# An antibody Fv against a DUF5659 domain

The target is the DUF5659 domain-containing protein from Leifsonia sp. 71-9.

Target sequence: MTRQEALDIMQNEDLEQFAFFGLPYHPNRVLIYKRGAQWIVENTDERAAPGATRTFVSEEGALDLFVERLRLSAVE

Starting Fv: VH: EVKLVESEGGLVQPGSSMKFSCTASGFTFDDSYMAWVRQVPGKGLEWVANIIEVLDYADYLDSLKSRFIISRDNAKNILYLQMSSLKSEDTATYYCARLDPNYVFDYWGQGTTLTVSS VL: DIVMTQSQKFMSTSVGDRVSVTCKASQNVNNYLAWYQQKPGQSPKALIYSASSRQSGVPDRFTGSGSGTDFTLTINNVQSEDLAYFCQQFTNQKATFGGGTKLEIK

Computed backbone of the complex, before any changes:
Amino acid sequence: MTRQEALDIMQNEDLEQFAFFGLPYHPNRVLIYKRGAQWIVENTDERAAPGATRTFVSEEGALDLFVERLRLSAVE
Amino acid sequence: EVKLVESEGGLVQPGSSMKFSCTASGFTFDDSYMAWVRQVPGKGLEWVANIIEVLDYADYLDSLKSRFIISRDNAKNILYLQMSSLKSEDTATYYCARLDPNYVFDYWGQGTTLTVSS
Amino acid sequence: DIVMTQSQKFMSTSVGDRVSVTCKASQNVNNYLAWYQQKPGQSPKALIYSASSRQSGVPDRFTGSGSGTDFTLTINNVQSEDLAYFCQQFTNQKATFGGGTKLEIK
């Protein structure tokens, strides 16, 4: 998905509270950030330890997973 | 060489609008956390707003969210701060700043002064 | 938001002295703490990152220490140009700054 689509979904579904942009790690969040040429999506636990890490060459692919995980957080 | 240059400041009346720009060079601008930080004369520093590489996601000091808009033009390497409904308490020197990977603002512009007075 | 407190707003000192500037965070900020120097009419200049690491080109007379909520910038051999010092935390994607400590050089 595009940046604007992701931002619209996050606002309309009240998902921003579950999101984090990797600056620095925060507990119990879905993270998305860029490292070099790669996009990274991961989750943090209650100790802010990262896990379930996935890497993408495109922002659009990373945003698809990022929004999917945010939606899962909102149901749980 | 990293360089940040803010646009010219000004004297405006309460209720006015103003837009600052900051021209950046010497680094990959669209991969950077950029911020506006202000300083009232003789007082400390106050973070105003930031824009980050991820989504160009913008965030603000809570008291300023309704009146200030941060944005950037990644093609021109320009950071913006659009300010509306200006009040006398907005009188300050405004700095454009870059956050480095060690979470410190390692480069600052020279500062630009806004005066909001009747 | 995390409030950063520098309880000493002014400190009197002399050239050659050793001074300690303190900073207290309202919450744990781990080691995500920076120190800045500001001279009159100039922008802030970064001195310390990650609580204790010096920025490139910063003299070793500047030493940062502490973690969590209590932090100290130690300045050895104070010079006439050493004027104002600010702490800054960066956690949860937002920065906040201390109110500053100004040295009055005698």

Every structure and every verdict on binding here comes from computation rather than experiment.

## Contacts around target Phe21 and Leu23

The first mutant combines H:I52L, H:L55I, L:Y32G and L:F90L, and predicted binding worsens relative to the starting design, our baseline. (H: and L: mark the binder's heavy and light chains, unprefixed residues are the target's, and each chain is numbered sequentially.) In the baseline, H:Ile52 rests on Phe21, and H:Leu55 lies against the helical residues Arg3, Leu7 and Leu63. L:Tyr32 meets the loop residue Pro24, while L:Phe90 covers Leu23 and Pro24. The mutant cannot be placed reliably on the target. Losing two aromatic rings may matter, but no single substitution can be blamed.

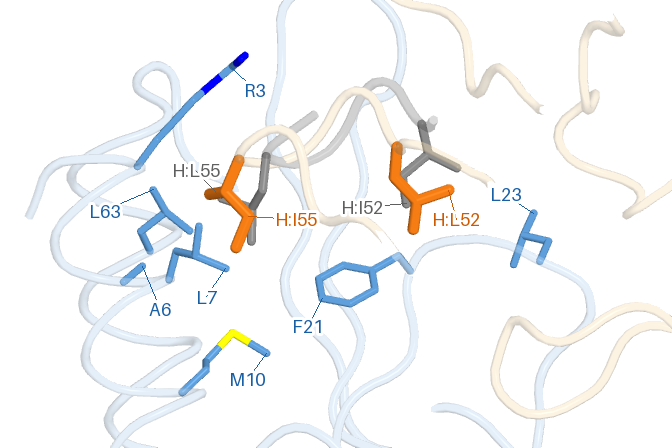
H:L55I and H:I52L near Arg3, Leu7, Phe21 and Leu63, with old side chains in gray, new ones in orange and target residues in blue. These views use one predicted model apiece and draw its polar contacts as dashes; some don't hold up in repeat predictions, and the text doesn't count them.

With L:Q93N, the predicted affinity for the target falls. L:Gln93, in CDR-L3, sits against Phe20 and Phe21, hydrogen-bonds to the Phe21 backbone and pairs its own backbone with that of Leu23. Asparagine keeps the amide but is one carbon shorter, so in this setting it may not reach the same partner. No dependable pose is available to check this.

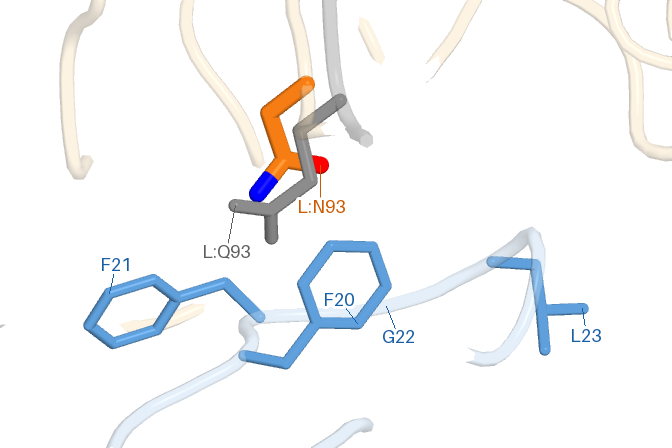
L:Q93N beside Phe20, Phe21, Gly22 and Leu23.

The model suggests that H:D31E, H:I52L, H:E53H and H:V54I together leave affinity lower than before. H:Asp31 has no steady partner in the baseline, H:Glu53 grazes Arg3 and Lys34, and H:Ile52 and H:Val54 both lean on Phe21. Reshaping three consecutive CDR-H2 residues could disturb that fit, although the mutant's placement is too uncertain to tell.

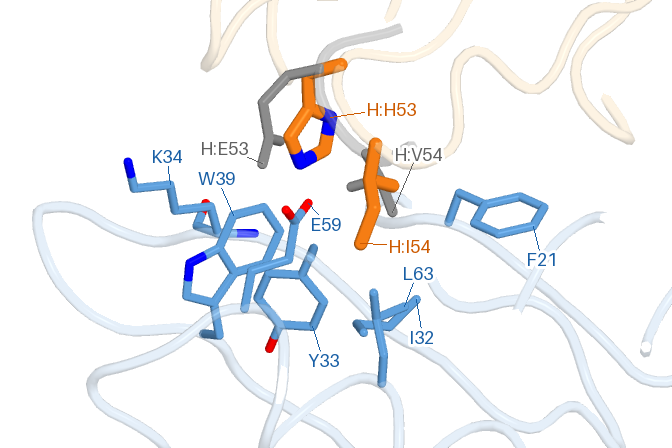
H:V54I and H:E53H near Phe21, Ile32, Tyr33 and Lys34.

Next come H:D31E, H:I52R, H:L55R and L:N92K, and predicted binding weakens. Arginines replace the aliphatic side chains that meet Phe21, Leu7 and Leu63, and lysine replaces L:Asn92, which rests against His26. Positive charge is plausibly unwelcome on a largely nonpolar patch bordered by Arg3. The model finds no convincing arrangement, and the four effects cannot be separated.

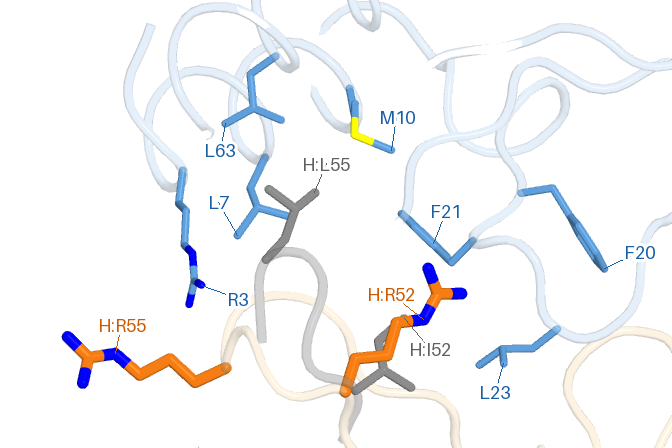
H:L55R and H:I52R, laid onto the baseline's pose, near Arg3, Leu7, Phe21 and Leu63.

## CDR-H2 and its neighbours

With H:Y57F, computed affinity drops. H:Tyr57 lies against Leu7 and Phe21 and forms a hydrogen bond with Glu16. Phenylalanine keeps the ring but lacks the hydroxyl, and the binding mode becomes uncertain. A polar group on this side chain therefore seems useful.

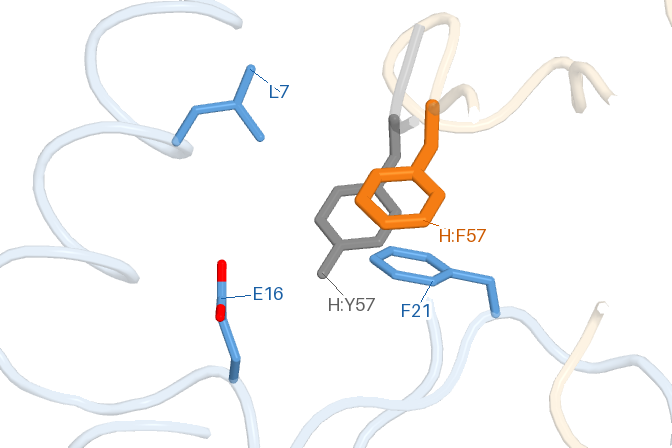
H:Y57F with Leu7, Glu16 and Phe21.

The model suggests that H:E53A lowers affinity. H:Glu53 only brushes Arg3 and Lys34, yet the alanine mutant has no well-defined pose. Alanine offers those basic residues neither a charge nor a hydrogen-bonding side chain, which may explain the loss.

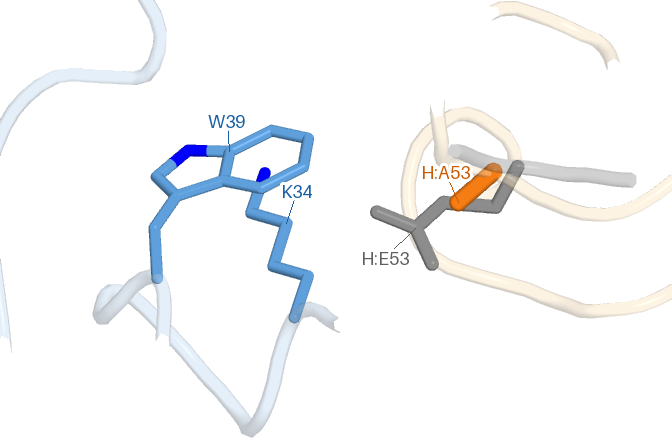
H:E53A near Lys34 and Trp39.

For H:D31S, in CDR-H1, predicted binding worsens and the complex is no longer modelled with confidence. The contacts do not explain this, since H:Asp31 holds no steady one. Its negative charge might help at a distance, near Lys34.

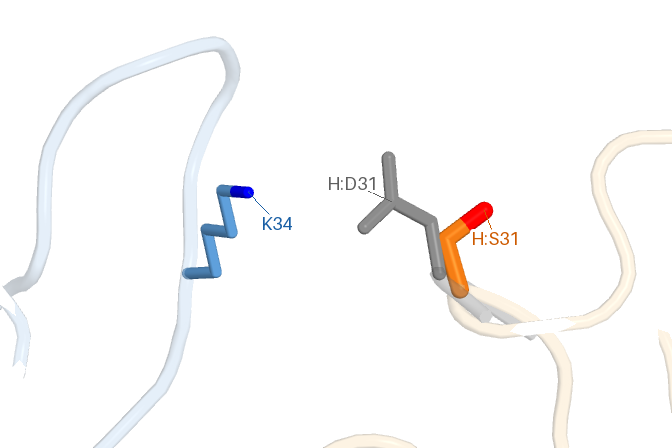
H:D31S near Lys34.

With H:L55Y, the expected affinity falls. H:Leu55 fits against Arg3, Leu7 and Leu63, whereas the tyrosine mutant finds no reliable position. A large, rigid ring may be the wrong shape for a site that accommodates leucine.

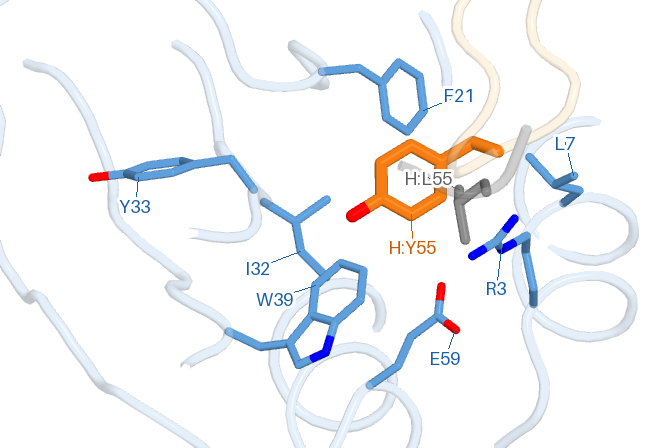
H:L55Y among Arg3, Leu7, Phe21, Ile32 and Trp39.

The model suggests that combining H:I52L, H:E53N, H:V54I and L:N92K leaves affinity below the baseline. These substitutions alter two side chains on Phe21, remove the acid near Lys34 and add a charge beside His26. The resulting pose is too doubtful to interpret, so this is a verdict on the group and not on any one member.

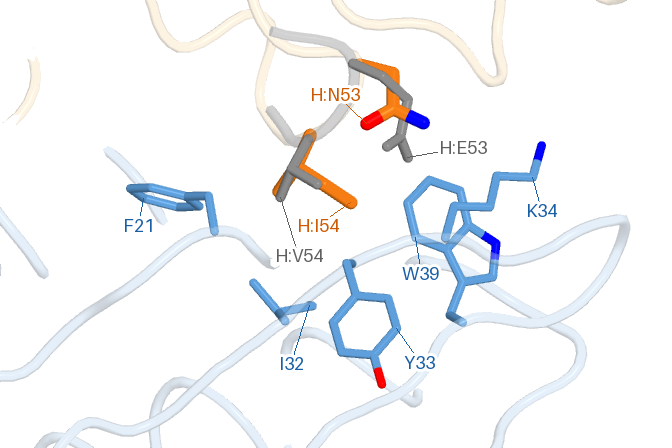
H:V54I and H:E53N near Phe21, Ile32, Tyr33 and Lys34.

## The loops around target Phe21 to Pro24

For H:Y33I, predicted binding holds about level. H:Tyr33, in CDR-H1, presses on Leu23, while isoleucine makes no lasting contact. Elsewhere, L:Thr91 comes to rest on Pro24, perhaps offsetting the loss. With no gain, the baseline keeps its tyrosine.

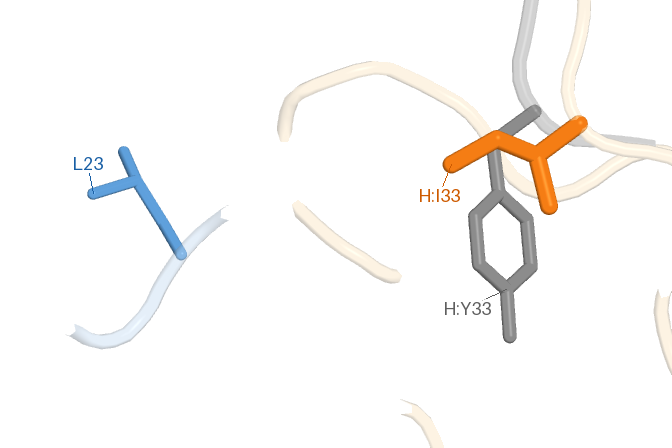
H:Y33I beside Leu23.

With H:Y57L, modelled affinity declines. Leucine could offer Leu7 and Phe21 a nonpolar surface, but it has neither the ring of H:Tyr57 nor a group that can hydrogen-bond to Glu16. Its binding mode is unresolved. Like the phenylalanine result, this suggests that hydrophobicity alone is not enough here.

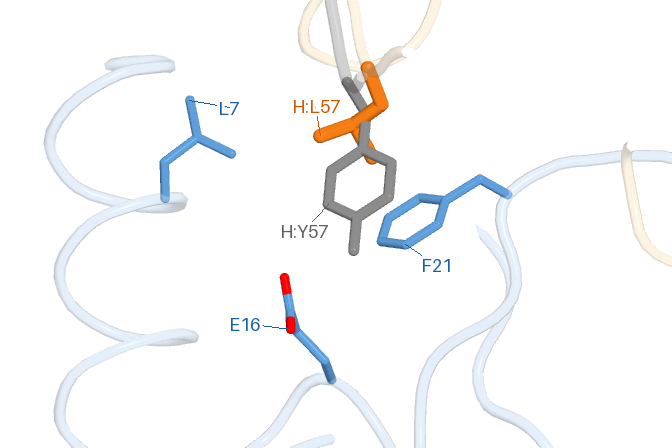
H:Y57L with Leu7, Glu16 and Phe21.

The model suggests that H:I52A, H:E53N, H:Y103P and L:Q93N together leave affinity higher than before, and this mutant becomes the baseline. H:Ala52 only skims Phe21, where isoleucine rested fully against it. H:Asn53 exchanges glutamate's glancing contacts for a hydrogen bond to the backbone of Lys34, on a target strand. H:Pro103, in CDR-H3, covers Leu23 and Pro24 as tyrosine did. L:Asn93 gives up glutamine's contacts with Phe20 and Phe21, but lies against Gly22, keeps the backbone pairing with Leu23 and adds a hydrogen bond to that backbone.

The effects spread further. H:Asp30 now leans on Lys34 and forms a salt bridge with it, and H:Asp31 meets Arg35. H:Val54 leaves Phe21, and H:Tyr57 loses Leu7 and Glu16. A smaller residue at H:52 may let the heavy chain settle toward the strand, but no substitution can take sole credit. Note that L:Q93N alone, and H:E53N in other company, both gave weaker predictions: a substitution's value depends on its surroundings.

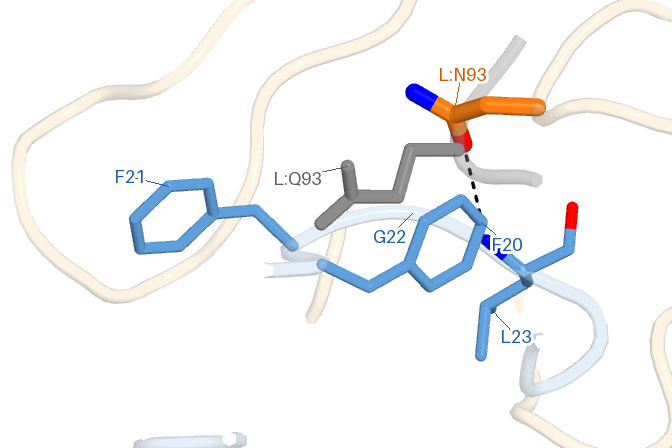
L:Q93N alongside Phe20, Phe21, Gly22 and Leu23.

For L:Q55A, in CDR-L2, predicted binding is about unchanged. Neither glutamine nor alanine keeps a contact with the target, so a neutral result is unsurprising. The substitution is not carried forward.

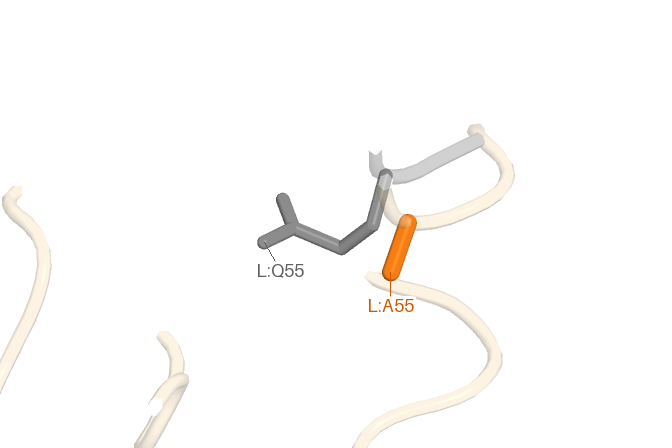
L:Q55A, with no target residue close enough to be drawn.

## CDR-H2 between target Phe21 and Lys34

With H:Y57H, the predicted affinity rises, and histidine joins the baseline. By this stage H:Tyr57 contacts only Phe21, and histidine does the same. Nearby, H:Asn53 gains packing against Lys34, while H:Asp30 loses its own. With the Glu16 bond already gone, a smaller ring that is still polar may fit better. This agrees with the results for nonpolar phenylalanine and leucine, though those were tried in the starting design.

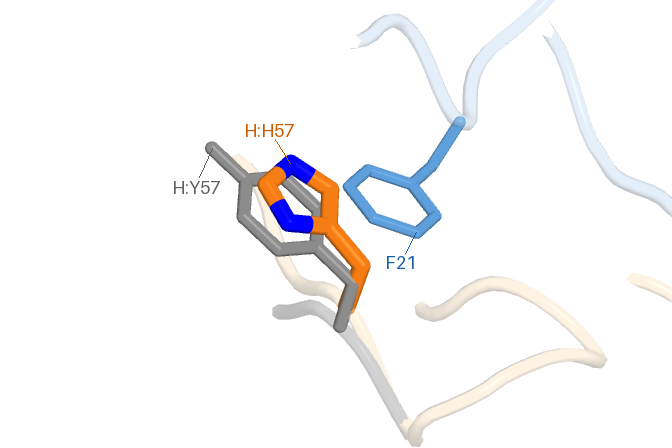
H:Y57H against Phe21.

The model suggests that H:A52P leaves affinity far lower than before. Proline makes fuller contact with Phe21 than alanine does, but H:Asn53 no longer packs against Lys34. Proline restricts the backbone and removes its NH, so it may distort the loop that presents the neighbouring asparagine.

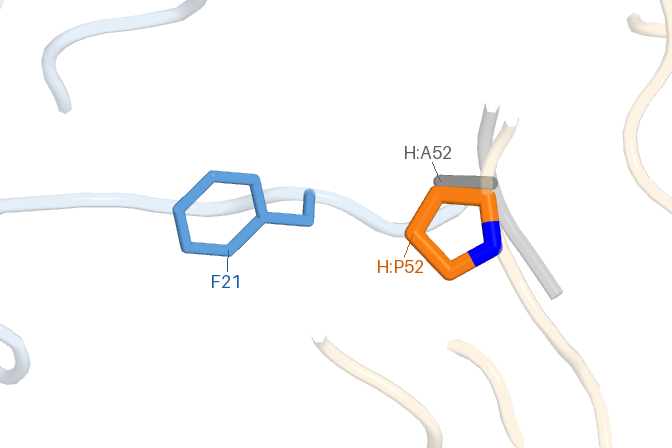
H:A52P next to Phe21.

For H:L55R alone, predicted binding worsens sharply. H:Leu55 now touches Arg3, Leu7, Phe21 and Leu63. Arginine keeps Leu7 and Phe21, hydrogen-bonds to the Leu7 backbone and forms a salt bridge with Glu16, but it loses Arg3 and Leu63, and the whole pose shifts. H:Asp30 and H:Asp31 pick up polar contacts with Arg3, and H:Asp31 comes against Lys34. Meanwhile, H:Asp31 loses a hydrogen bond to the Gly36 backbone, and H:Asn53 lets go of Lys34. The new salt bridges apparently cannot make up for the lost leucine fit and backbone hydrogen bonds.

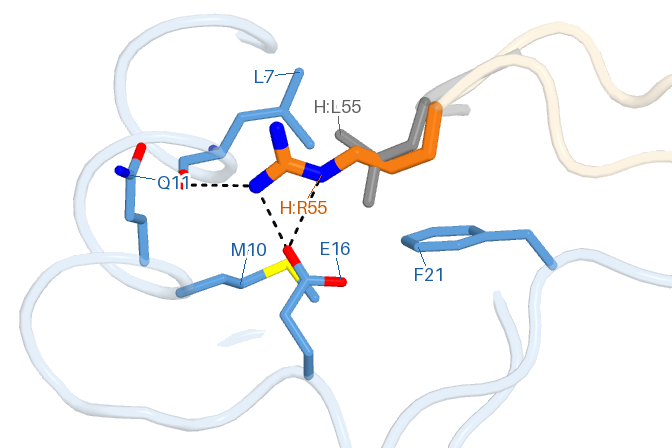
H:L55R, with the baseline binder laid onto the new pose, near Leu7, Met10, Gln11, Glu16 and Phe21.

## CDR-H3 and target Leu23

With H:L99I, computed affinity rises, and this mutant becomes the baseline. H:Leu99 presses against Leu23, whereas isoleucine only grazes it, and H:Pro101 eases away from Leu23 too. Lighter contact does not itself explain a gain. Isoleucine branches closer to the backbone and may relieve crowding or help shape the loop.

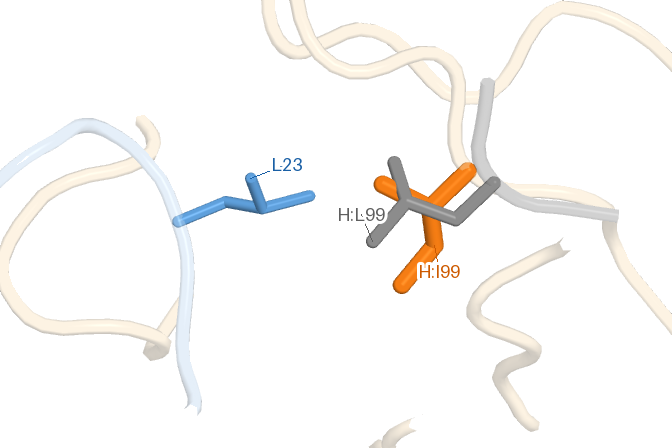
H:L99I beside Leu23.

The model suggests that H:P101L leaves affinity far below the baseline. Leucine packs on Leu23, which proline only skims, and H:His57 gains a hydrogen bond to Glu16. However, H:Asp31 loses its contact with Arg35, and H:Val54 loses one with Lys34. Added bulk, or the loss of proline's rigidity, may draw the heavy chain away from the target strand.

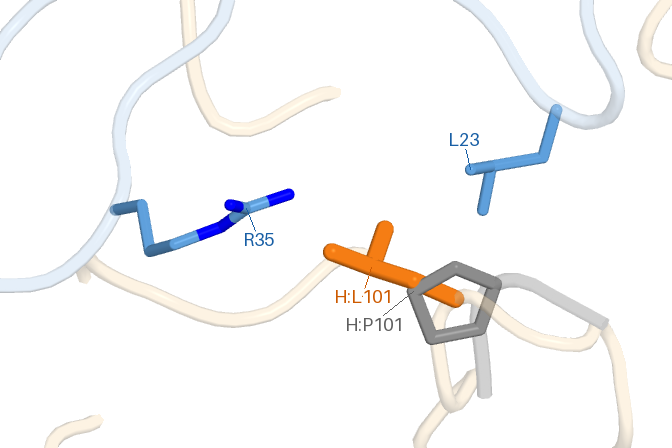
H:P101L near Leu23 and Arg35.

## The interface as a whole

The best design carries H:I52A, H:E53N, H:Y57H, H:L99I, H:Y103P and L:Q93N. It is predicted to bind far better than the starting Fv, and its interface is modelled with confidence.

Its sequence: VH: EVKLVESEGGLVQPGSSMKFSCTASGFTFDDSYMAWVRQVPGKGLEWVANIANVLDHADYLDSLKSRFIISRDNAKNILYLQMSSLKSEDTATYYCARIDPNPVFDYWGQGTTLTVSS VL: DIVMTQSQKFMSTSVGDRVSVTCKASQNVNNYLAWYQQKPGQSPKALIYSASSRQSGVPDRFTGSGSGTDFTLTINNVQSEDLAYFCQQFTNNKATFGGGTKLEIK

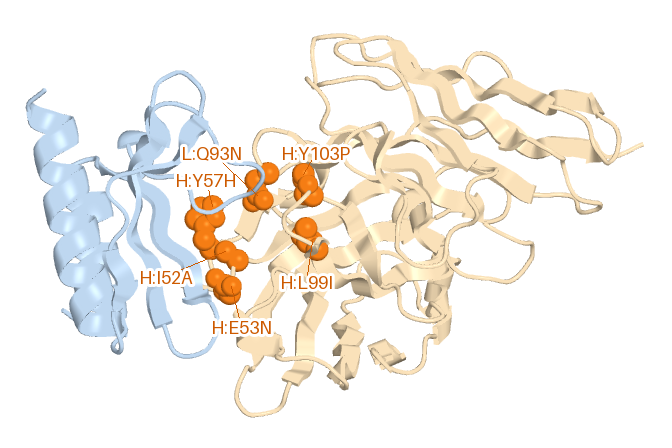
The whole final complex, with the target in pale blue, the binder in pale orange and the side chains that differ from the start as orange spheres.

On the target loop from Phe20 to Pro24, the predictions favor rings combined with hydrogen bonds to the backbone. H:Pro103 covers Leu23 and Pro24, L:Phe90 meets Leu23, and L:Tyr32 meets Pro24. H:Tyr33 spans Phe21 to Leu23 and bonds to the Phe21 backbone, although isoleucine was tolerated there in the starting design. L:Asn93 holds the Leu23 backbone, but is favored only with its accompanying substitutions. At H:57, a polar ring such as histidine suits Phe21.

Around Lys34, the predictions favor acidic and polar side chains. H:Asp30 and H:Asp31 form salt bridges with the lysine, while H:Asn53 and H:Asp31 bond to the backbones of Lys34 and Gly36, respectively. H:Val54 supplies a small nonpolar contact along Ile32, Tyr33 and Lys34. For the patch formed by Arg3, Leu7, Phe21 and Leu63, leucine at H:55 remains the preferred side chain. Alanine at H:52, isoleucine at H:99 and proline at H:101 touch the target only lightly and may serve mainly to position their loops.

The predictions argue against tyrosine or arginine at H:55, purely nonpolar residues at H:57, proline at H:52 and leucine at H:101. Each of the largest predicted losses adds contacts somewhere while giving up a contact with Lys34. The modelled designs fare best when they hold that strand and the Phe20 to Pro24 loop together.